The target is the chaperone modulatory protein CbpM from Alphaproteobacteria.

Target sequence: MTDRYTEDQAVAAIARLTRTRITAFVEAEVVTPERSETGYMFRQIDLARMELLCELCEEFGLADDALGVVIGLIDQMHGLRGELRAVLAAIENEPAEVRARIAFALRAARNS

Starting nanobody, numbered sequentially along the chain: EVQLVESGGGLVQAGGSLRLSCVASGIILSILYNAWYRQPPGNERDWVATIGIRSTNYADSVKGRFTVSRDNAKNTLYLQMNSLEPEDTATYYCWDFMDEIWGQGTLVTVSS

Backbone model:
Amino acid sequence: MTDRYTEDQAVAAIARLTRTRITAFVEAEVVTPERSETGYMFRQIDLARMELLCELCEEFGLADDALGVVIGLIDQMHGLRGELRAVLAAIENEPAEVRARIAFALRAARNS
Amino acid sequence: EVQLVESGGGLVQAGGSLRLSCVASGIILSILYNAWYRQPPGNERDWVATIGIRSTNYADSVKGRFTVSRDNAKNTLYLQMNSLEPEDTATYYCWDFMDEIWGQGTLVTVSS
């Protein structure tokens, strides 16, 4: 699947996004696209991030300083979920009896 | 294991309706941003719809016919597709922003 997008493609895909907004997001360091000789290149995650940023600004009225805090928290949550996925993947590689003991221990810990 | 599983695809006559489901397993579905994409046979993946925290957006080709929704209690993303046209024939994929993961896809075939 294609996972690289130009500025033109990003503006076309995101109704509230403009080139002016892209510049502001990059300057505020709330999005960090790859740079190329012809401009910015965005990944799928960058597009979603910019669309969320537009929603936070327009629907929720977040000012620039609050926006940075919220994005920082989202980044921390993204990282934590990534670590959890890595742990779950490692557990899936274990034999079924090991997985069952882990599941039992986890349930017991939650009920105590 | 962490994954997204689409379902609800199939063969339908033009003018018909289908409801696609995307169920997250292993980790809860993020409530911040989800999307539907589709890949017509022999073509590039196209954006279909996005759902953020409170807003939704649609590609021009599906506006008024498709509706995206999310049920956080069921950990499920939906795409209601009405007034289907042969041009809607594609494999449909869901995507989750927080985990950066794609589903495996569900095939929709619209016959004339």
């Amino acid at each position: 699947m294609t996972d690289r997008y130009t500025e033109d493609q990003a503006v076309a895909a995101i109704a509230r996004l403009t080139r002016t907004r892209i510049t502001a997001f990059v300057e505020a360091e709330v999005v960090t696209p790859e740079r190329s000789e012809t401009g910015y290149m965005f990944r799928q995650i960058d597009l979603a991030r910019m669309e969320l940023l537009c929603e936070l600004c327009e629907e929720f009225g977040l000012a620039d300083d609050a926006l940075g805090v919220v994005i920082g928290l989202i980044d921390q949550m993204h990282g934590l979920r990534g670590e959890l996925r890595a742990v779950l993947a490692a557990i899936e590689n274990e034999p079924a009896e090991v997985r069952a003991r882990i599941a039992f221990a986890l349930r017991a810990a939650r009920n105590s | 294991e962490v994954q997204l599983v689409e379902s609800g695809g199939g063969l339908v006559q033009a003018g018909g309706s289908l409801r696609l489901s995307c169920v997250a397993s292993g980790i809860i579905l993020s409530i911040l941003y989800n999307a539907w994409y589709r890949q017509p046979p022999g073509n590039e993946r196209d954006w279909v719809a996005t759902i953020g925290i409170r807003s939704t957006n649609y590609a021009d080709s599906v506006k008024g016919r498709f509706t995206v929704s999310r049920d956080n209690a069921k950990n499920t993303l939906y795409l209601q597709m009405n007034s289907l046209e042969p041009e809607d024939t594609a494999t449909y994929y869901c995507w989750d922003f927080m985990d950066e993961i794609w589903g495996q896809g569900t095939l929709v075939t619209v016959s004339s």

All structures, and all gains, losses and ties described here, are computed rather than measured.

The first variant swaps I to L at position 53, in the binder's CDR2, where isoleucine lies against the target's L52, E55 and F60. The binder bearing this swap is predicted to engage the target about as tightly as the starting design, which remains the running best. Leucine gives up some packing but keeps the F60 contact and a backbone hydrogen bond to E55, so either aliphatic shape seems to serve.

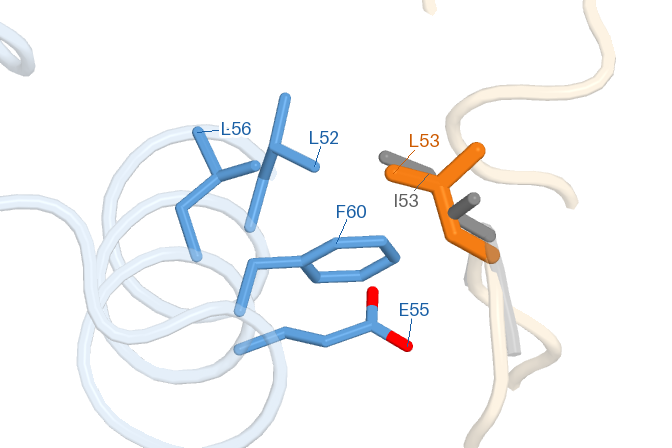
I to L at position 53, with the old side chain in gray, the new one in orange and the target's L52, E55, L56 and F60 in blue. Each close-up shows one of several predicted models, with close polar atoms joined by dashes; the text counts only contacts that most of the models share.

Nearby, S to P at position 55 removes a serine that hydrogen bonds to the target's E55 through both side chain and backbone. Introduced into this binder, the swap is a large predicted setback for binding. No reliable bound structure emerges. Proline has neither a hydroxyl nor a backbone NH to offer a carboxylate, which may be why.

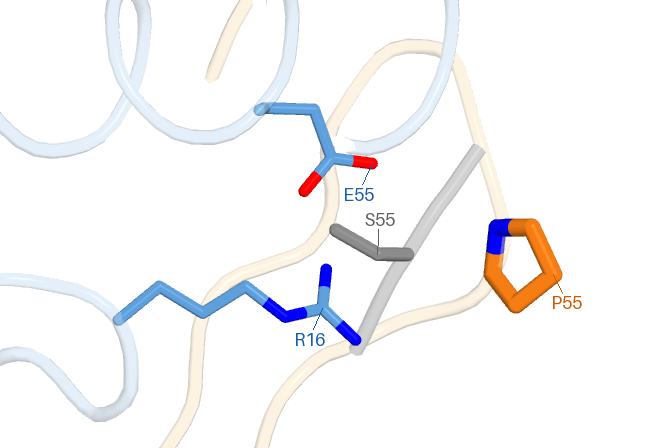
S to P at position 55, with the target's R16 and E55.

The next variant combines I to D at position 27, in CDR1, with G to K at position 52, in CDR2. The isoleucine rests on the target's R81, while the glycine only grazes its E55. It seems from the prediction that the pair is unfavorable to binding. D27 forms a salt bridge with the target's R81 and K52 another with its E51, while the binder's T50 loses hold of E51. Exposed charge pairs may not repay the cost of shedding water, though neither swap can be blamed individually.

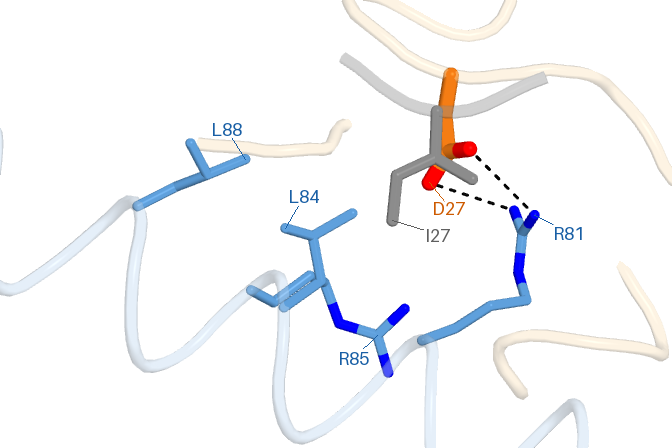
I to D at position 27, with the target's R81, L84, R85 and L88.

G to M at position 52 replaces the same glycine, which has no side chain to offer the target. If tested, this variant is expected to come out ahead, and it becomes the running best. Methionine lies along the target's E51 and E55, and the binder's T50 again lets go of E51. A flexible, uncharged chain probably fills empty space against the carbon stems of these glutamates.

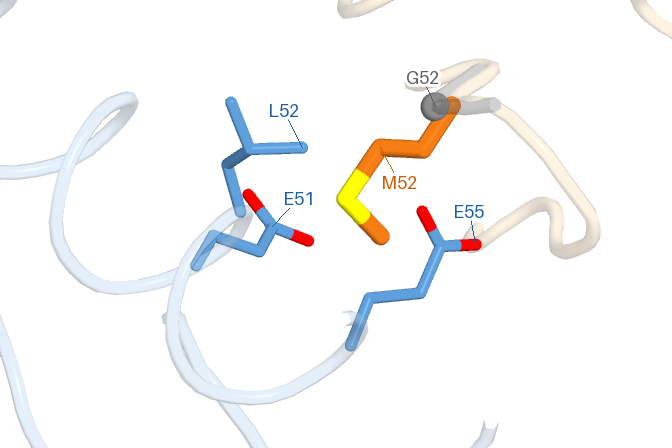
G to M at position 52, with the target's E51, L52 and E55.

I to L at position 53 returns, now beside M52, where the isoleucine contacts the target's L52, E55 and F60. The resulting binder is modelled to hold the target about as tightly as the running best, and the swap is not kept. Leucine retains the E55 and F60 contacts, while the binder's M52 takes over touching the target's L52, perhaps evening the balance.

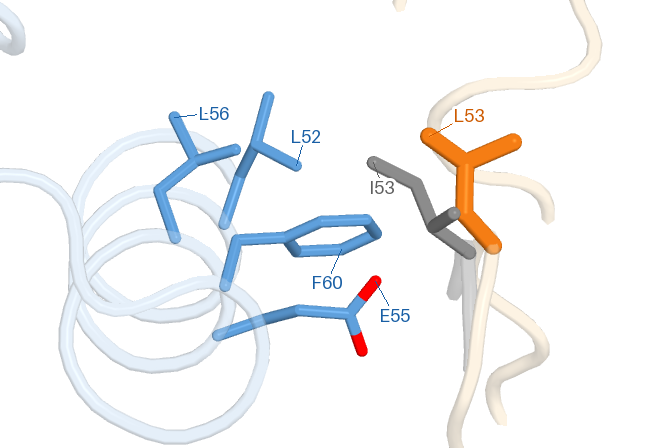
I to L at position 53, shown with the target's L52, E55, L56 and F60.

M to Y at position 52 puts a ring in place of the chain lying along the target's E51 and E55. This swap is a computed setback for binding. Tyrosine adds a hydrogen bond to E51, but the binder's I53 loses its backbone bond to E55 and its contact with the target's L52. The rigid ring probably displaces the loop.

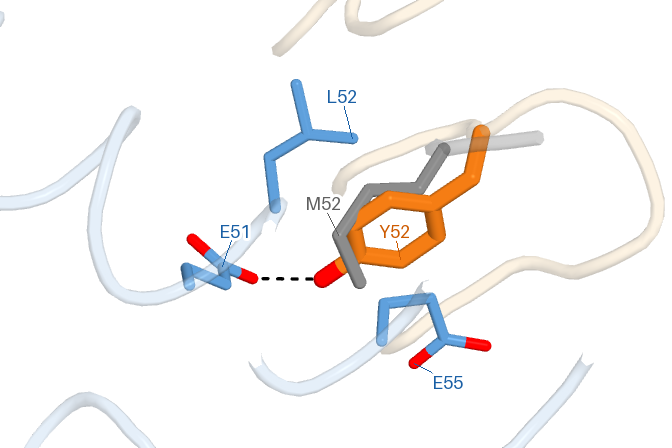
M to Y at position 52, with the target's E51, L52 and E55.

I to N at position 53 makes a polar residue of the one touching the target's L52 and F60. Placed in the running best, it appears unfavorable to predicted binding. Asparagine keeps much the same contacts as leucine did, so the likely difference is chemical: an amide is a poor partner for a hydrophobic patch.

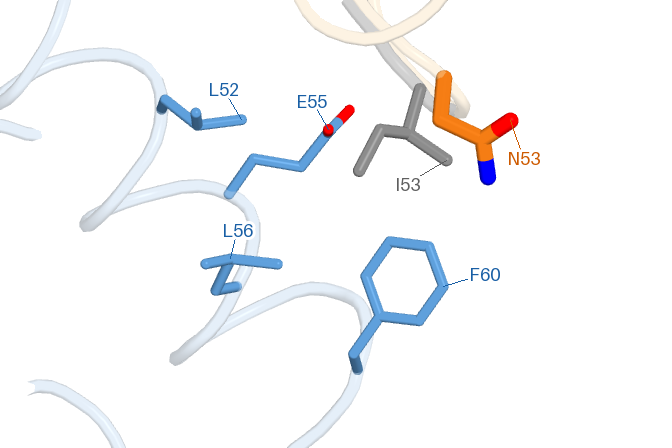
I to N at position 53, with the target's L52, E55, L56 and F60.

In CDR3, D to E at position 99 lengthens a residue that forms salt bridges with the target's R81 and R85. If tested, the variant is expected to fall behind the running best. Both bridges survive, but packing on R85 is lost, as is the backbone bond from the binder's I28 to R81. The extra methylene seems to disturb the surrounding fit.

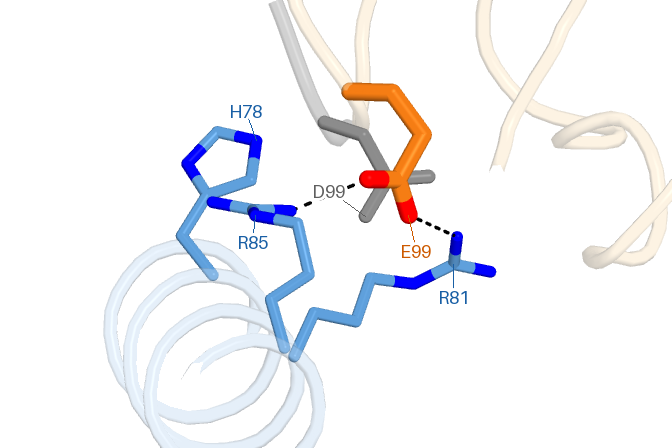
D to E at position 99, with the target's H78, R81 and R85.

Another variant pairs M to K at position 52 with W to Y at position 95, in CDR3. The methionine covers the target's E51 and E55, and the tryptophan its Q44, I45 and A48. This binder is predicted to engage the target far less tightly than the running best. Its placement is too uncertain to read contacts from, and either swap or both could be responsible.

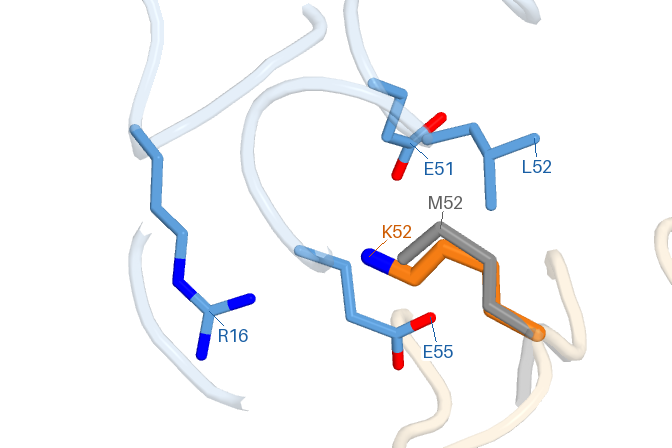
M to K at position 52, laid onto the earlier design's pose, with the target's R16, E51, L52 and E55.

R to P at position 54 alters a CDR2 residue that hydrogen bonds to the target's E55 and the backbone of E59, and leans on F60. The swap is a predicted setback for binding. Proline touches only E59, and the binder's I53 also loses its backbone bond to E55. Removing an NH probably disrupts the loop's grip on that glutamate.

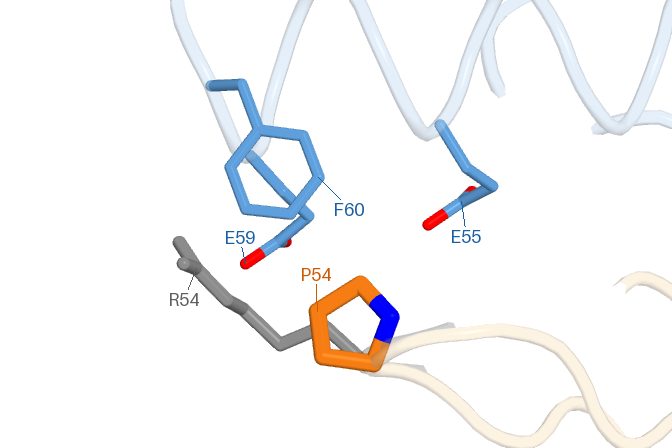
R to P at position 54, with the target's E55, E59 and F60.

Next come L to P at position 32, in CDR1, and R to E at position 54. The leucine touches the target's I74, and the arginine its E55, E59 and F60. Together the swaps seem unfavorable to modelled binding. P32 contacts the target's L52 instead of I74, while E54 loses the bond to E59. An acid beside target glutamates is a plausible cost, but the proline may contribute too.

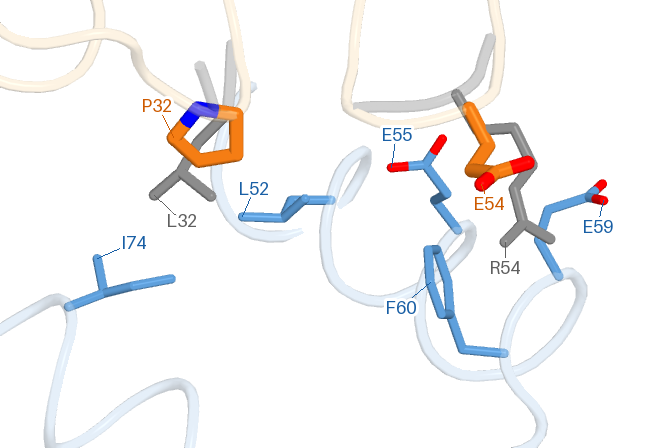
R to E at position 54 and L to P at position 32, with the target's L52, E55, E59, F60 and I74.

I to W at position 27 enlarges a residue that now only brushes the target's R81. If tested, this variant is expected to come out ahead, and it becomes the running best. Tryptophan spreads across the target's R81, L84, R85 and L88. Its broad ring likely suits this helical face by covering both the leucines and the long arginine side chains.

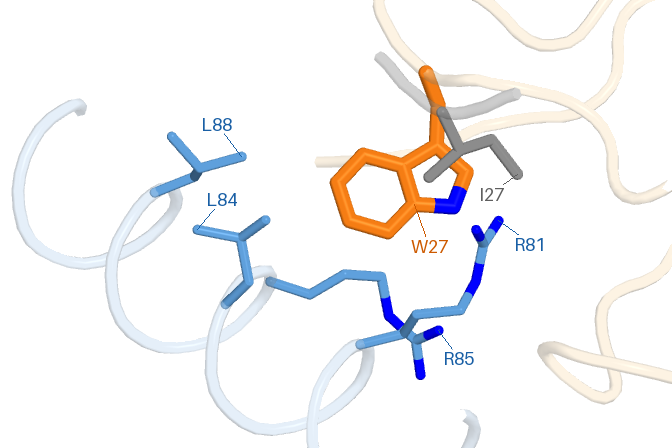
I to W at position 27, with the target's R81, L84, R85 and L88.

The following variant joins T to I at position 50, in CDR2, with D to G at position 99. The threonine scarcely reaches the target's E51, while the aspartate pairs with its R81. This binder is predicted to hold the target less tightly than the running best. I50 gains contact with E51 and G99 makes a backbone bond to R85, but the salt bridge is gone and the binder's W27 loses the target's R85 and L88. Removing the aspartate is a plausible cause, though the swaps are not separated.

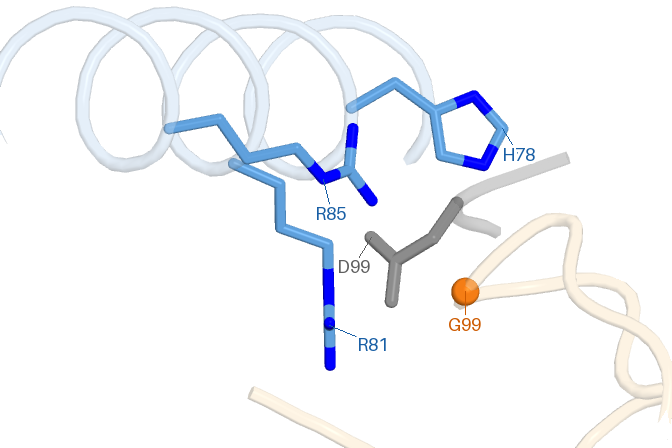
D to G at position 99, with the target's H78, R81 and R85.

I to L at position 53 is now combined with F to Y at position 97, in CDR3. The isoleucine contacts the target's E55 and F60, and the phenylalanine nestles among its I45, A48, R49 and L52. The pair is a predicted improvement for binding, and both swaps enter the running best. L53 repeats isoleucine's contacts, while Y97 keeps the ring's packing and adds a hydrogen bond to R49. Since leucine was neutral in earlier backgrounds, the hydroxyl is the likelier source of the gain, although tyrosine is not tested alone.

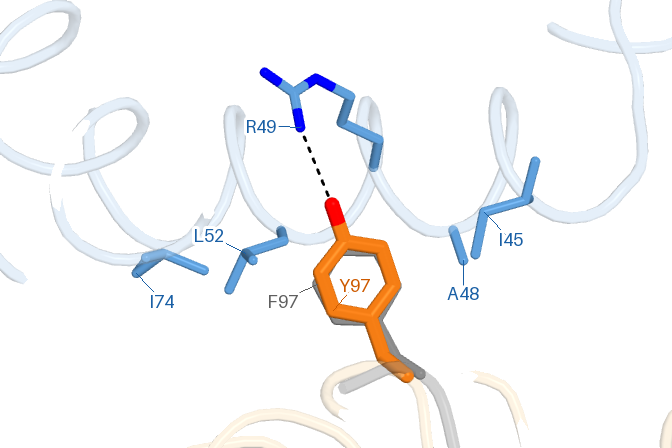
F to Y at position 97, with the target's I45, A48, R49, L52 and I74.

I to P at position 28 changes a CDR1 residue whose backbone hydrogen bonds to the target's R81. The swap seems inconsequential for predicted binding and is not kept. The bond persists, presumably because it uses the carbonyl, which proline retains.

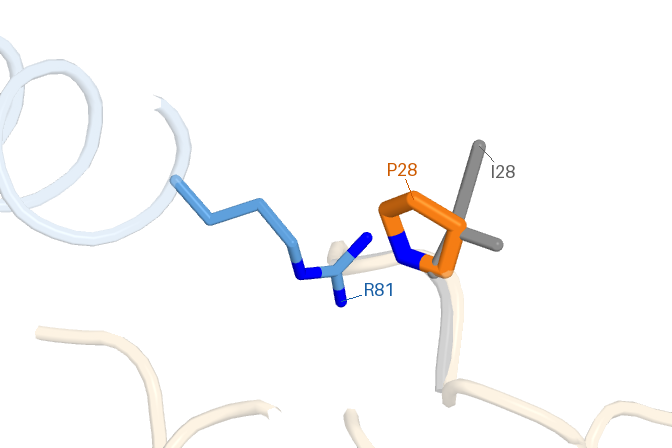
I to P at position 28, with the target's R81.

M to H at position 98 replaces a CDR3 side chain lying against the target's M77, H78 and R81. If tested, the variant is expected to fall far behind the running best. Histidine keeps these neighbors and adds a bond to the backbone of H78, but the binder's Y97 loses its bond to the target's R49. A rigid ring may fit poorly where methionine can bend.

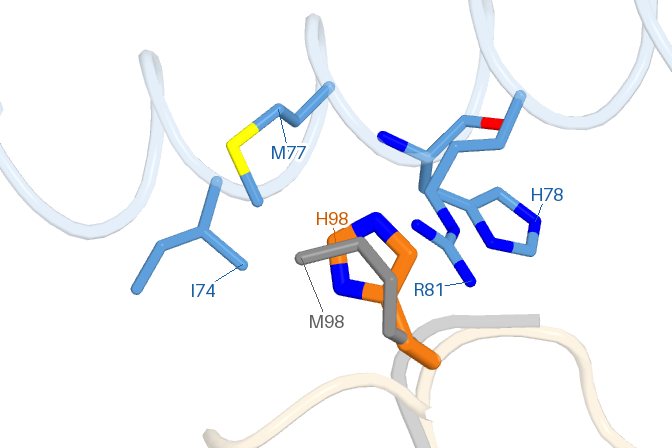
M to H at position 98, with the target's I74, M77, H78 and R81.

D to Q at position 99 neutralizes the residue that pairs with the target's R81 and bonds through its backbone to R85. This binder is predicted to engage the target far less tightly than the running best. Glutamine still touches both arginines but cannot form a salt bridge. Taken with the glutamate result, this suggests that both charge and short reach matter.

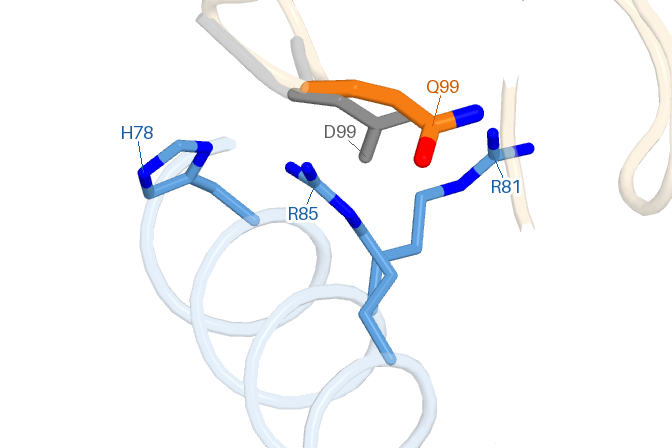
D to Q at position 99, with the target's H78, R81 and R85.

S to F at position 55 replaces a serine that now hydrogen bonds to the target's R16 as well as E55. The swap is a large computed setback for binding. Phenylalanine touches only the target's E59, and the binder's R54 loses its bonds to E55 and E59. As with proline, losing the small hydroxyl-bearing residue appears to undo a polar network.

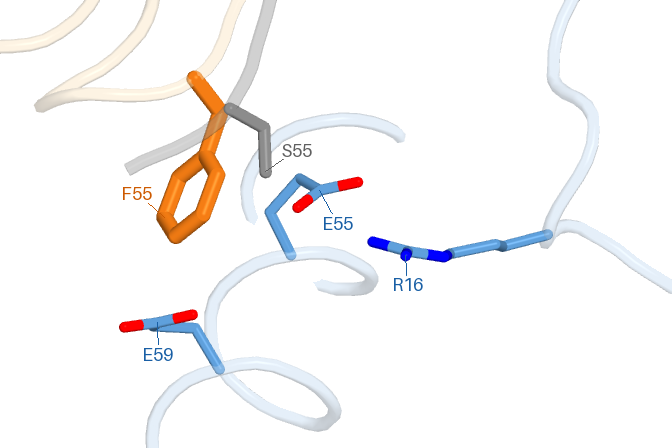
S to F at position 55, with the target's R16, E55 and E59.

M to F at position 98 offers a nonpolar ring in place of the chain against the target's M77, H78 and R81. It seems strongly unfavorable to predicted binding. Phenylalanine additionally reaches the target's I74, while the binder's L32 and M52 both lose the target's L52. The contacts hardly explain so large a drop, but the similar result with histidine points to shape more than polarity.

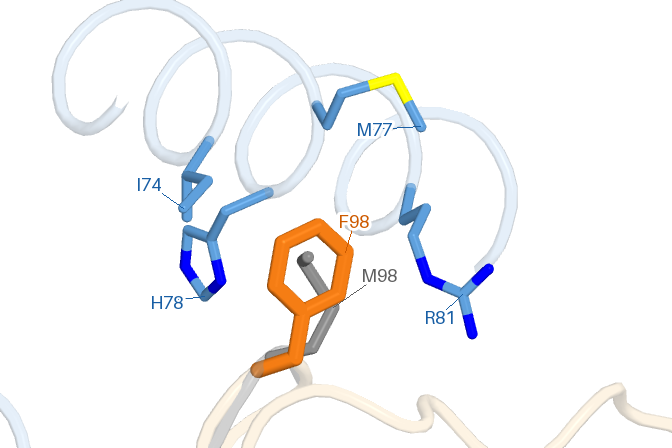
M to F at position 98, with the target's I74, M77, H78 and R81.

The best design overall carries W27, M52, L53 and Y97. It is predicted to bind far better than the starting nanobody, and its interface is modelled with confidence.

Final sequence: EVQLVESGGGLVQAGGSLRLSCVASGWILSILYNAWYRQPPGNERDWVATIMLRSTNYADSVKGRFTVSRDNAKNTLYLQMNSLEPEDTATYYCWDYMDEIWGQGTLVTVSS

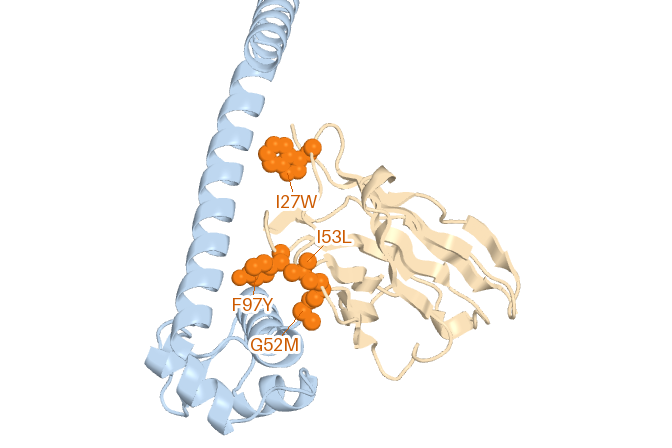
The final complex, with the target in pale blue, the binder in pale orange and the side chains that differ from the start as orange spheres.

Against CbpM, the predictions favor filling open space with side chains of suitable shape: a broad aromatic at binder position 27 over the target's R81, L84, R85 and L88, and a flexible methionine at 52 along its E51 and E55. Position 53 takes either isoleucine or leucine beside the target's F60, and tyrosine at 97 probably helps by adding a bond to the target's R49 to its hydrophobic packing.

They also favor keeping the binder's R54 and S55 around the target's E55, its M98 against the target's M77, H78 and R81, and its short, acidic D99 beside the target's R81 and R85. The choices to avoid are proline at 54 or 55, bulk at 55, rings at 52 or 98, a polar amide at 53, and a longer or uncharged residue at 99. An added hydrogen bond or salt bridge does not by itself promise better predicted binding, especially when neighboring contacts are lost.